Client: My target is the FAD assembly factor SdhE: MSDEMTLEERKVIYRARRGLKEIDVYFDPYVKNYYLKADPAEKALFAELVEQEDPDLLDWFMEVSEPPRTELREFIYKLKQYVHG

My starting design is a 92-residue minibinder: MSRSEAERYLRFFVRIYKAAAPESDDAQLERVYAYLARSYRRLRREGLSAAEALAAVGYLLIKFVAIYGLPERAQRRFRREVERLIEEIRRQ

The two are predicted to dock like this:
């Protein structure tokens, strides 16, 4: 009986809604289909991504610049694969 | 090139974006403008001329629109419109 979201998970989901289609296209499917099922390490990566500013996220998704860590770069690639295949 | 002239070109890029994403509301369009303007300012700080920075922003917009994966014909039309504006900018 643990279908309830934690406070932290609710905060992450709320902040994941950016109101910019070019980010929401990646974040919305992940929140809908994967975030709550992810293991704690992956949830932490998504939470870290959600804390970034929209211009930095866009630069990373478009590969204009790279995220600071390999784990984050690989996670962004995973989000892109969920959308683009 | 004056600051206001550069801003007019950035607005032209947003108008081209709207043609490719016609469902976009004003809030979305303002966010797109803000991203392009931030990228323009960064490129200017890196030493690009106004024309060079605007051209680079145009190519950035092409990558931005590709996120949706437009059909090939639509993507080619969009790219052509952006490149036409870049050519105009370079003639300034």
């Amino acid at each position: 009986m643990s279908d309830e979201m934690t406070l932290e998970e609710r905060k992450v989901i709320y902040r994941a809604r950016r109101g910019l289609k070019e980010i929401d296209v990646y974040f919305d499917p992940y929140v809908k289909n994967y975030y709550l099922k992810a293991d704690p390490a992956e949830k932490a990566l998504f939470a870290e991504l959600v804390e970034q500013e929209d211009p930095d996220l866009l630069d990373w998704f478009m590969e204009v610049s790279e995220p600071p860590r390999t784990e984050l770069r690989e996670f962004i690639y995973k989000l892109k694969q969920y959308v683009h295949g | 090139m004056s600051r206001s002239e550069a801003e007019r070109y950035l607005r032209f890029f947003v108008r081209i974006y709207k043609a490719a994403a016609p469902e976009s509301d004003d809030a979305q369009l303002e966010r797109v403008y803000a991203y392009l303007a931030r990228s323009y300012r960064r490129l200017r700080r890196e030493g690009l001329s106004a024309a060079e920075a605007l051209a680079a922003v145009g190519y950035l917009l092409i990558k931005f629109v590709a996120i949706y994966g437009l059909p090939e014909r639509a993507q080619r039309r969009f790219r052509r419109e952006v490149e036409r504006l870049i050519e105009e900018i370079r003639r300034q």

Where does it sit?

Consultant: Across two stretches of SdhE, one around K21 and E22, the other combining nonpolar P55, L58 and M62 with acidic D56 and D59. All structures and binding effects here are computed rather than measured.

Client: Binder E23 forms a salt bridge with target K21, while R38 lies against target P55 and pairs with D56 and D59. Is predicted binding worse or better with E23K/R38W?

Consultant: Better, so this becomes the running best. W38 rests on target P55 and D59, and binder P22 and K23 make backbone hydrogen bonds to target K21. The broad ring may compensate for the lost salt bridges, but neither mutation can be credited alone.

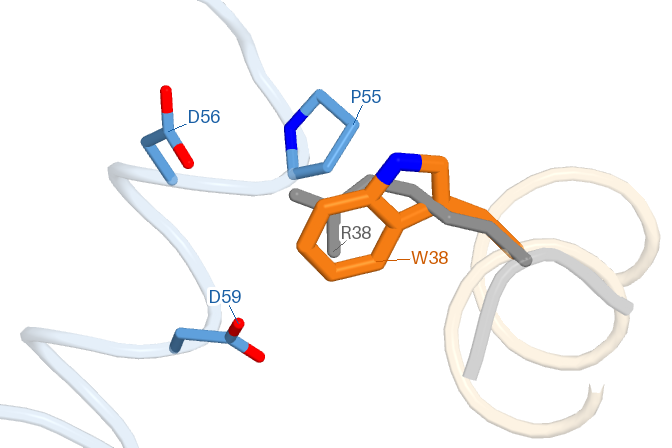
R38W beside target P55, D56 and D59, with the old side chain gray, the new one orange and target residues blue. Only one of the repeated predictions is pictured each time, with dashes for its possible hydrogen bonds; the description keeps to bonds found in a majority of the models.

Client: Binder F64, in helix 3, touches target E22, L58 and M62. Is binding preserved in the F64L mutant?

Consultant: Preserved and improved, by prediction, so F64L is carried forward. Leucine keeps those partners and binder L60 reaches target V64, although the new backbone bonds to K21 disappear. A smaller hydrophobic side chain may let the helix settle more comfortably.

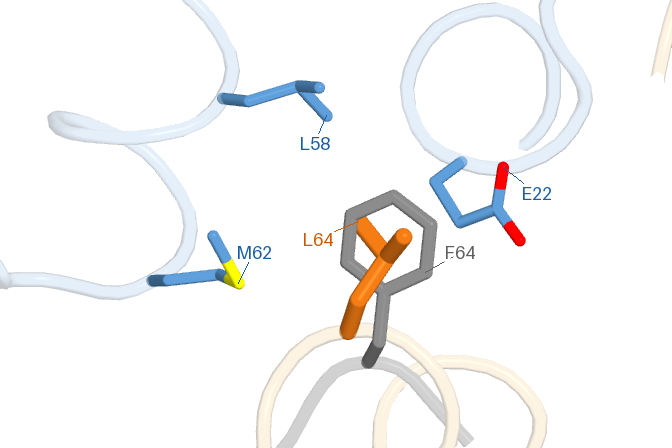
F64L with target E22, L58 and M62.

Client: On that helix, I67 rests against target E22 and Y26. Is complex formation favoured or disfavoured by I67F?

Consultant: Strongly disfavoured in the model. The ring meets target F61 and M62 instead, and binder L64 loses target L58. The extra bulk probably disturbs the helix's fit.

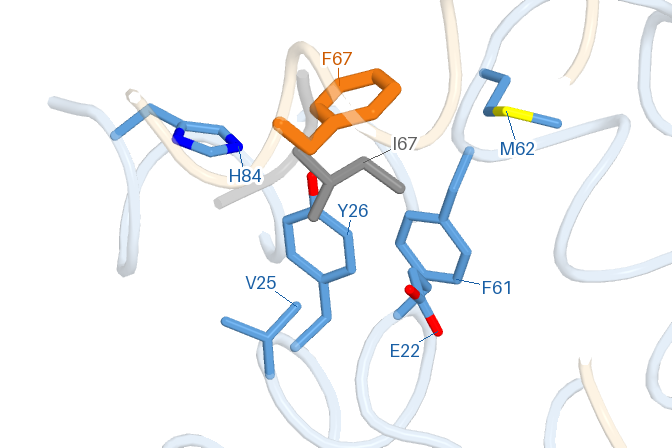
I67F with target E22, V25, Y26, F61, M62 and H84.

Client: Y35, in binder helix 2, covers target P55, L58 and M62 and hydrogen-bonds to D59. L64 touches target E22, L58 and M62. What's the verdict on Y35V/L64K?

Consultant: Unfavourable: much weaker predicted binding, with no reliable placement of the binder. Removing the ring and burying a charge could each spoil the nonpolar patch.

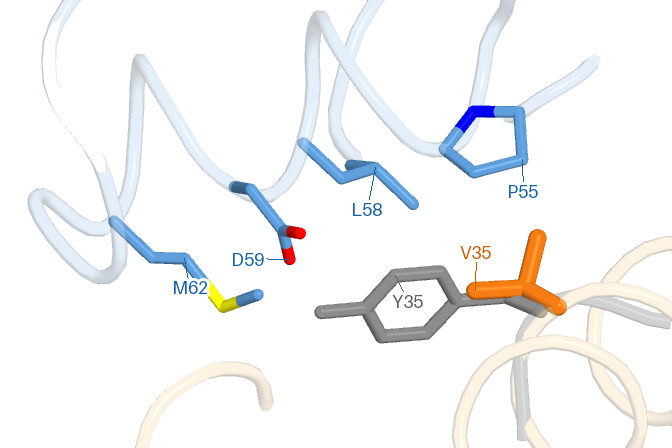
Y35V overlaid on the earlier design's pose, with target P55, L58, D59 and M62.

Client: Binder loop residue S24 only grazes target K21. Would S24D improve, impair or maintain binding?

Consultant: It is expected to impair it. Aspartate gains packing and a salt bridge with K21, so the contacts don't explain the loss.

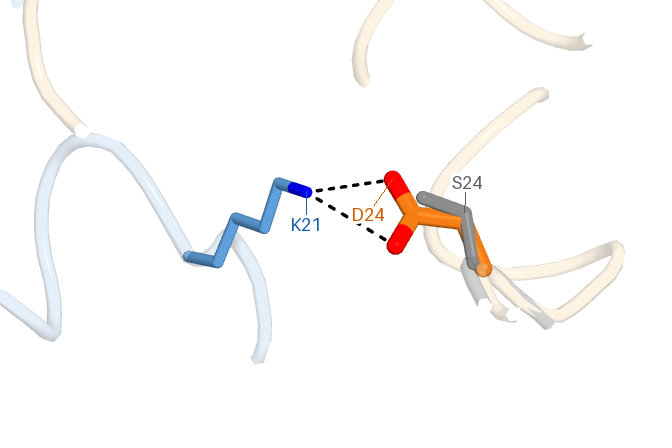
S24D beside target K21.

Client: S24 still grazes target K21, and W38 lies on target P55 and D59. Is predicted binding worse or better with S24L/W38K?

Consultant: Far worse, and no dependable arrangement emerges. Losing the ring over P55 may matter, but the loop mutation could contribute too.

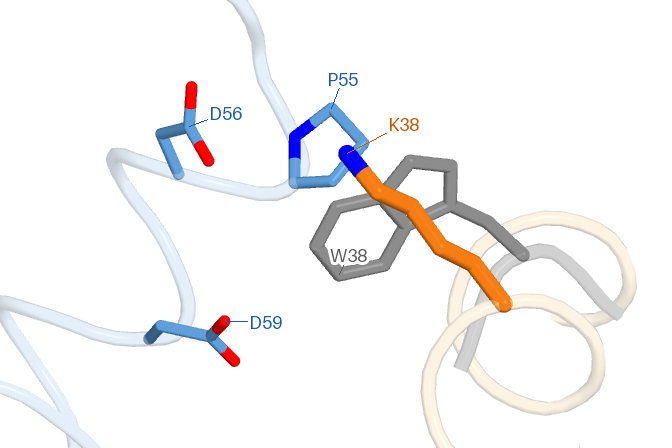
W38K with target P55, D56 and D59.

Client: Binder K63 touches target M62 and hydrogen-bonds to its backbone. Y35 covers the patch around target L58, and I67 meets target E22 and Y26. Is binding preserved in Y35Q/K63N/I67H?

Consultant: No, it's predicted to fall sharply, and the binder's position is uncertain. These more polar replacements plausibly give up too much hydrophobic packing.

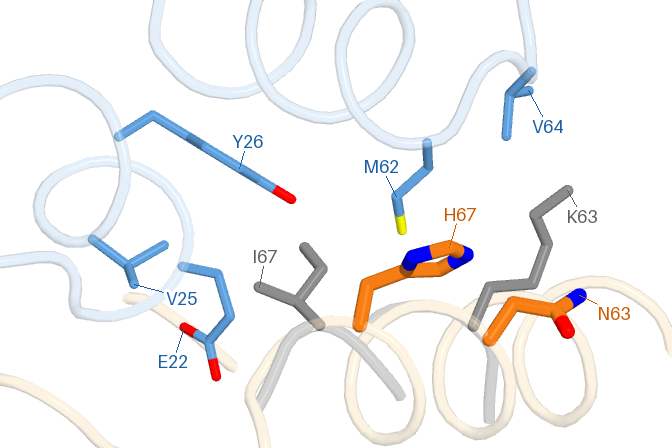
I67H and K63N overlaid on the earlier design's pose, with target E22, V25, Y26, M62 and V64.

Client: With W38 against target P55 and D59, is complex formation favoured or disfavoured by W38N alone?

Consultant: Heavily disfavoured, as modelled. Asparagine hardly reaches P55, binder I67 loses target Y26, and binder L60 shifts from target V64 to M62. A short polar side chain seems unable to span this gap.

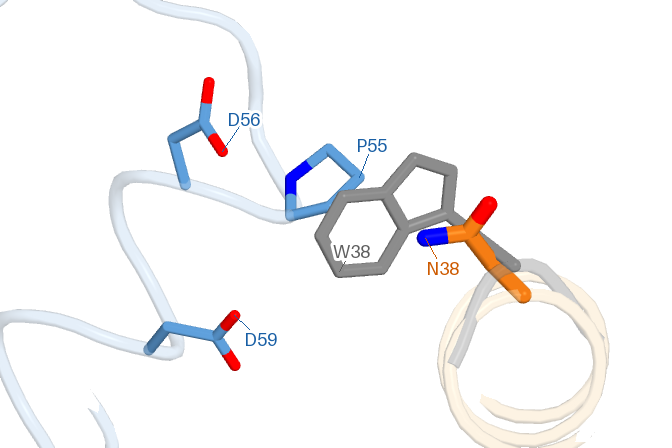
W38N with target P55, D56 and D59.

Client: In the binder, A21 has no steady partner, K23 brushes target K21, and Y68 touches that lysine and hydrogen-bonds to target E22. What's the verdict on A21L/K23E/Y68H?

Consultant: Favourable: stronger predicted binding, making this the running best. L21 brushes target E22, E23 regains its salt bridge to target K21, and H68 fits against both while keeping the hydrogen bond. Charge pairing and a compact ring may both help, though their shares can't be separated.

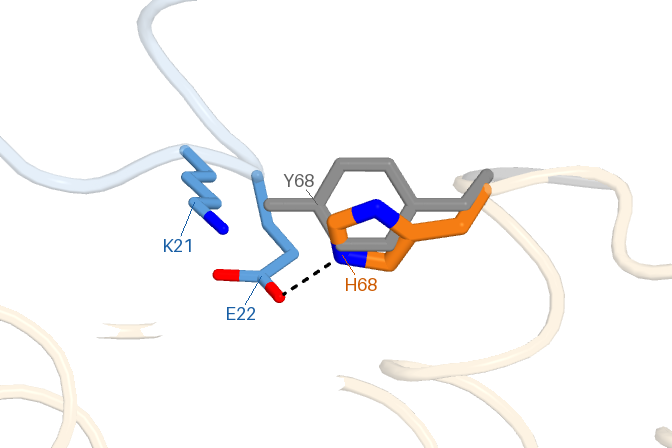
Y68H with target K21 and E22.

Client: Y17, in binder helix 1, hydrogen-bonds to target E22, and E23 pairs with target K21. R31 lies along target G19 and L20, bonding to the G19 backbone. Would Y17F/E23K/R31Y improve, impair or maintain binding?

Consultant: It is expected to impair it severely. No trustworthy pose emerges, possibly because the hydroxyl, acid and guanidinium behind those polar contacts all disappear together.

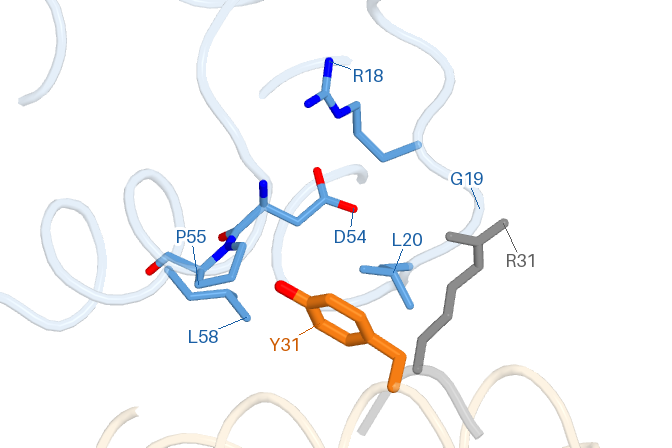
R31Y with target R18, G19, L20, D54, P55 and L58.

Client: Y17 holds target E22, R31 holds target G19 and L20, and L60 touches target V64. Is predicted binding worse or better with Y17W/R31V/L60R?

Consultant: Much worse. R60 gains a salt bridge to target D59, but W17 and V31 keep only packing, and binder E23 and S24 lose their bonds to target K21. Those losses probably outweigh the gain.

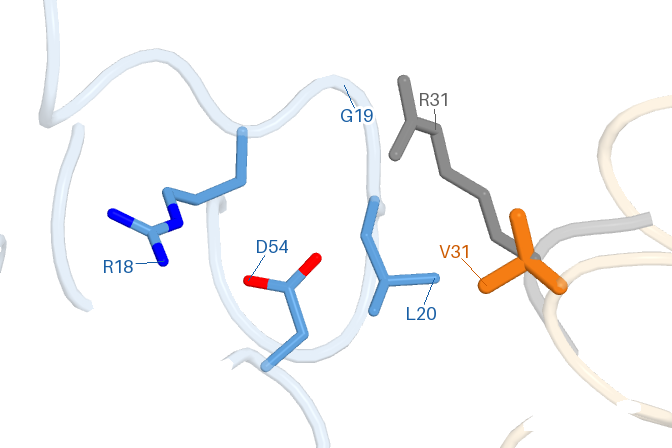
R31V with target R18, G19, L20 and D54.

Client: Binder R42 skims target D59, and I67 sits on target E22 and Y26. Is binding preserved in R42E/I67L?

Consultant: No, it's greatly reduced in the prediction. E42 has no steady partner, L67 trades Y26 for target F61 and M62, and binder K63 loses its bond to the M62 backbone. Leucine's different branching may be responsible, though it isn't isolated here.

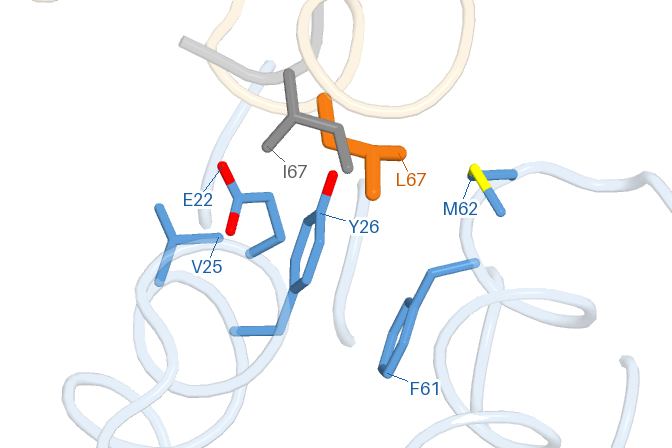
I67L with target E22, V25, Y26, F61 and M62.

Client: Binder L21 brushes target E22, E23 pairs with target K21, and W38 covers target P55. Is complex formation favoured or disfavoured by L21F/E23D/W38R?

Consultant: Neither; predicted formation is about the same, and the running best stays. F21 and D23 make no steady contact, while R38 covers P55 and pairs with target D56 and D59. Gains there may offset losses in the loop.

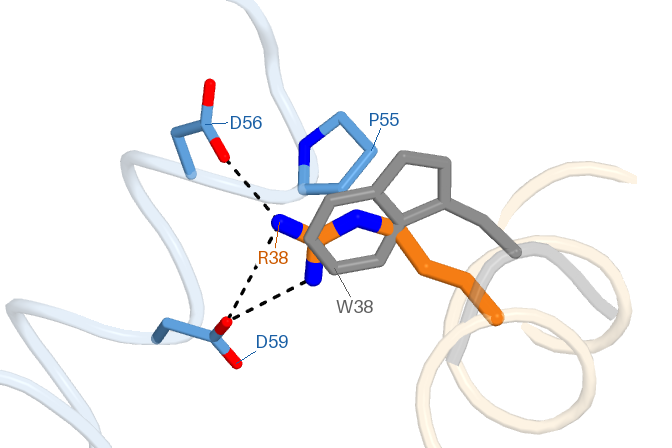
W38R with target P55, D56 and D59.

Client: Y35 engages target P55, L58, D59 and M62, and I67 touches target E22 and Y26. What's the verdict on Y35S/I67L?

Consultant: Unfavourable: far weaker computed binding, with no settled pose. Serine is probably too small to replace the ring, and leucine may add to the damage.

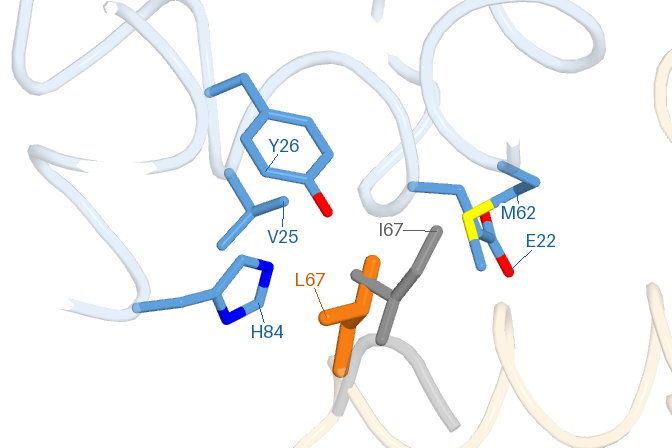
I67L with target E22, V25, Y26, M62 and H84.

Client: R31 bonds to the target's G19 backbone, and W38 rests on target P55. Would R31K/W38Y improve, impair or maintain binding?

Consultant: It is expected to roughly maintain it, leaving the running best unchanged. K31 still lies along target G19 and L20 but bonds to the R18 backbone, and Y38 covers P55. Each appears to preserve the relevant chemistry.

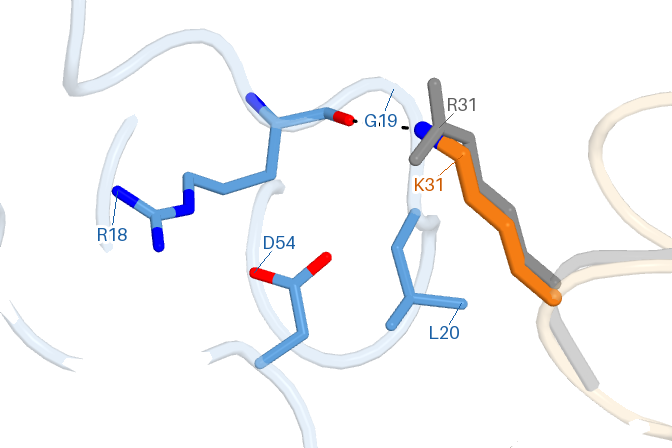
R31K with target R18, G19, L20 and D54.

Client: With R31 on target G19 and L20, and I67 on target E22 and Y26, is predicted binding worse or better with R31E/I67L?

Consultant: Far worse. E31 loses the backbone bond and sits near target D54, which likely repels it. L67 spreads onto target F61 and M62, and binder E23, S24 and K63 lose their polar contacts. Either mutation could contribute.

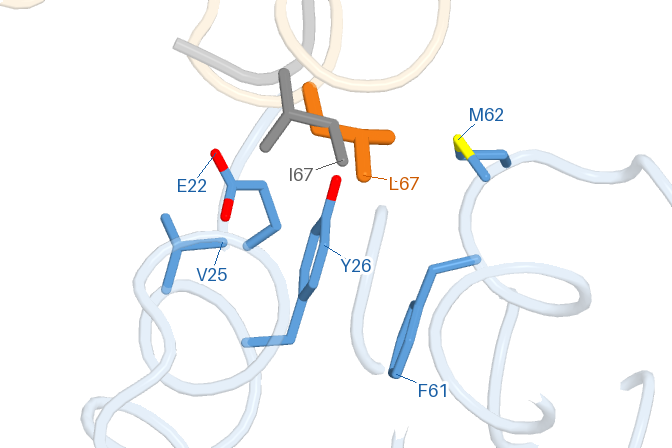
I67L with target E22, V25, Y26, F61 and M62.

Client: Which design ranks highest overall?

Consultant: The one carrying A21L/R38W/F64L/Y68H, with E23 as at the start. Its modelled interface is confident, and it is predicted to bind far better than the starting design: MSRSEAERYLRFFVRIYKAALPESDDAQLERVYAYLAWSYRRLRREGLSAAEALAAVGYLLIKLVAIHGLPERAQRRFRREVERLIEEIRRQ

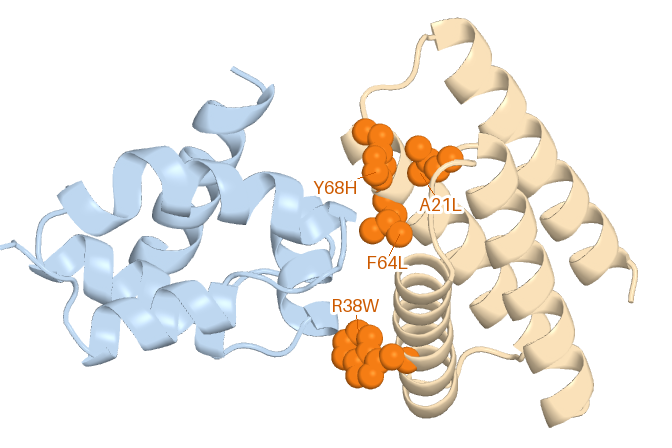
The final complex, with the target pale blue, the binder pale orange and side chains that differ from the start as orange spheres.

Client: What does this target want from a binder?

Consultant: The predictions favour hydrophobic cover over target P55, L58 and M62, from binder Y35, leucine rather than phenylalanine at 64, and a large side chain at 38. Tryptophan serves there, as do tyrosine and arginine in combined mutants. They also favour I67 against target Y26, and a long positive side chain at 31 bonding to the target's loop backbone. Binder Y17, E23, S24, Q28 and H68 supply polar partners for target K21 and E22, while K63 bonds to the target's M62 backbone.

They argue against aspartate at 24, asparagine at 38 and phenylalanine at 67. With less certainty, because these came in combinations, they also disfavour shrinking Y35, replacing Y17, an acid at 31, lysine at 64 and leucine at 67.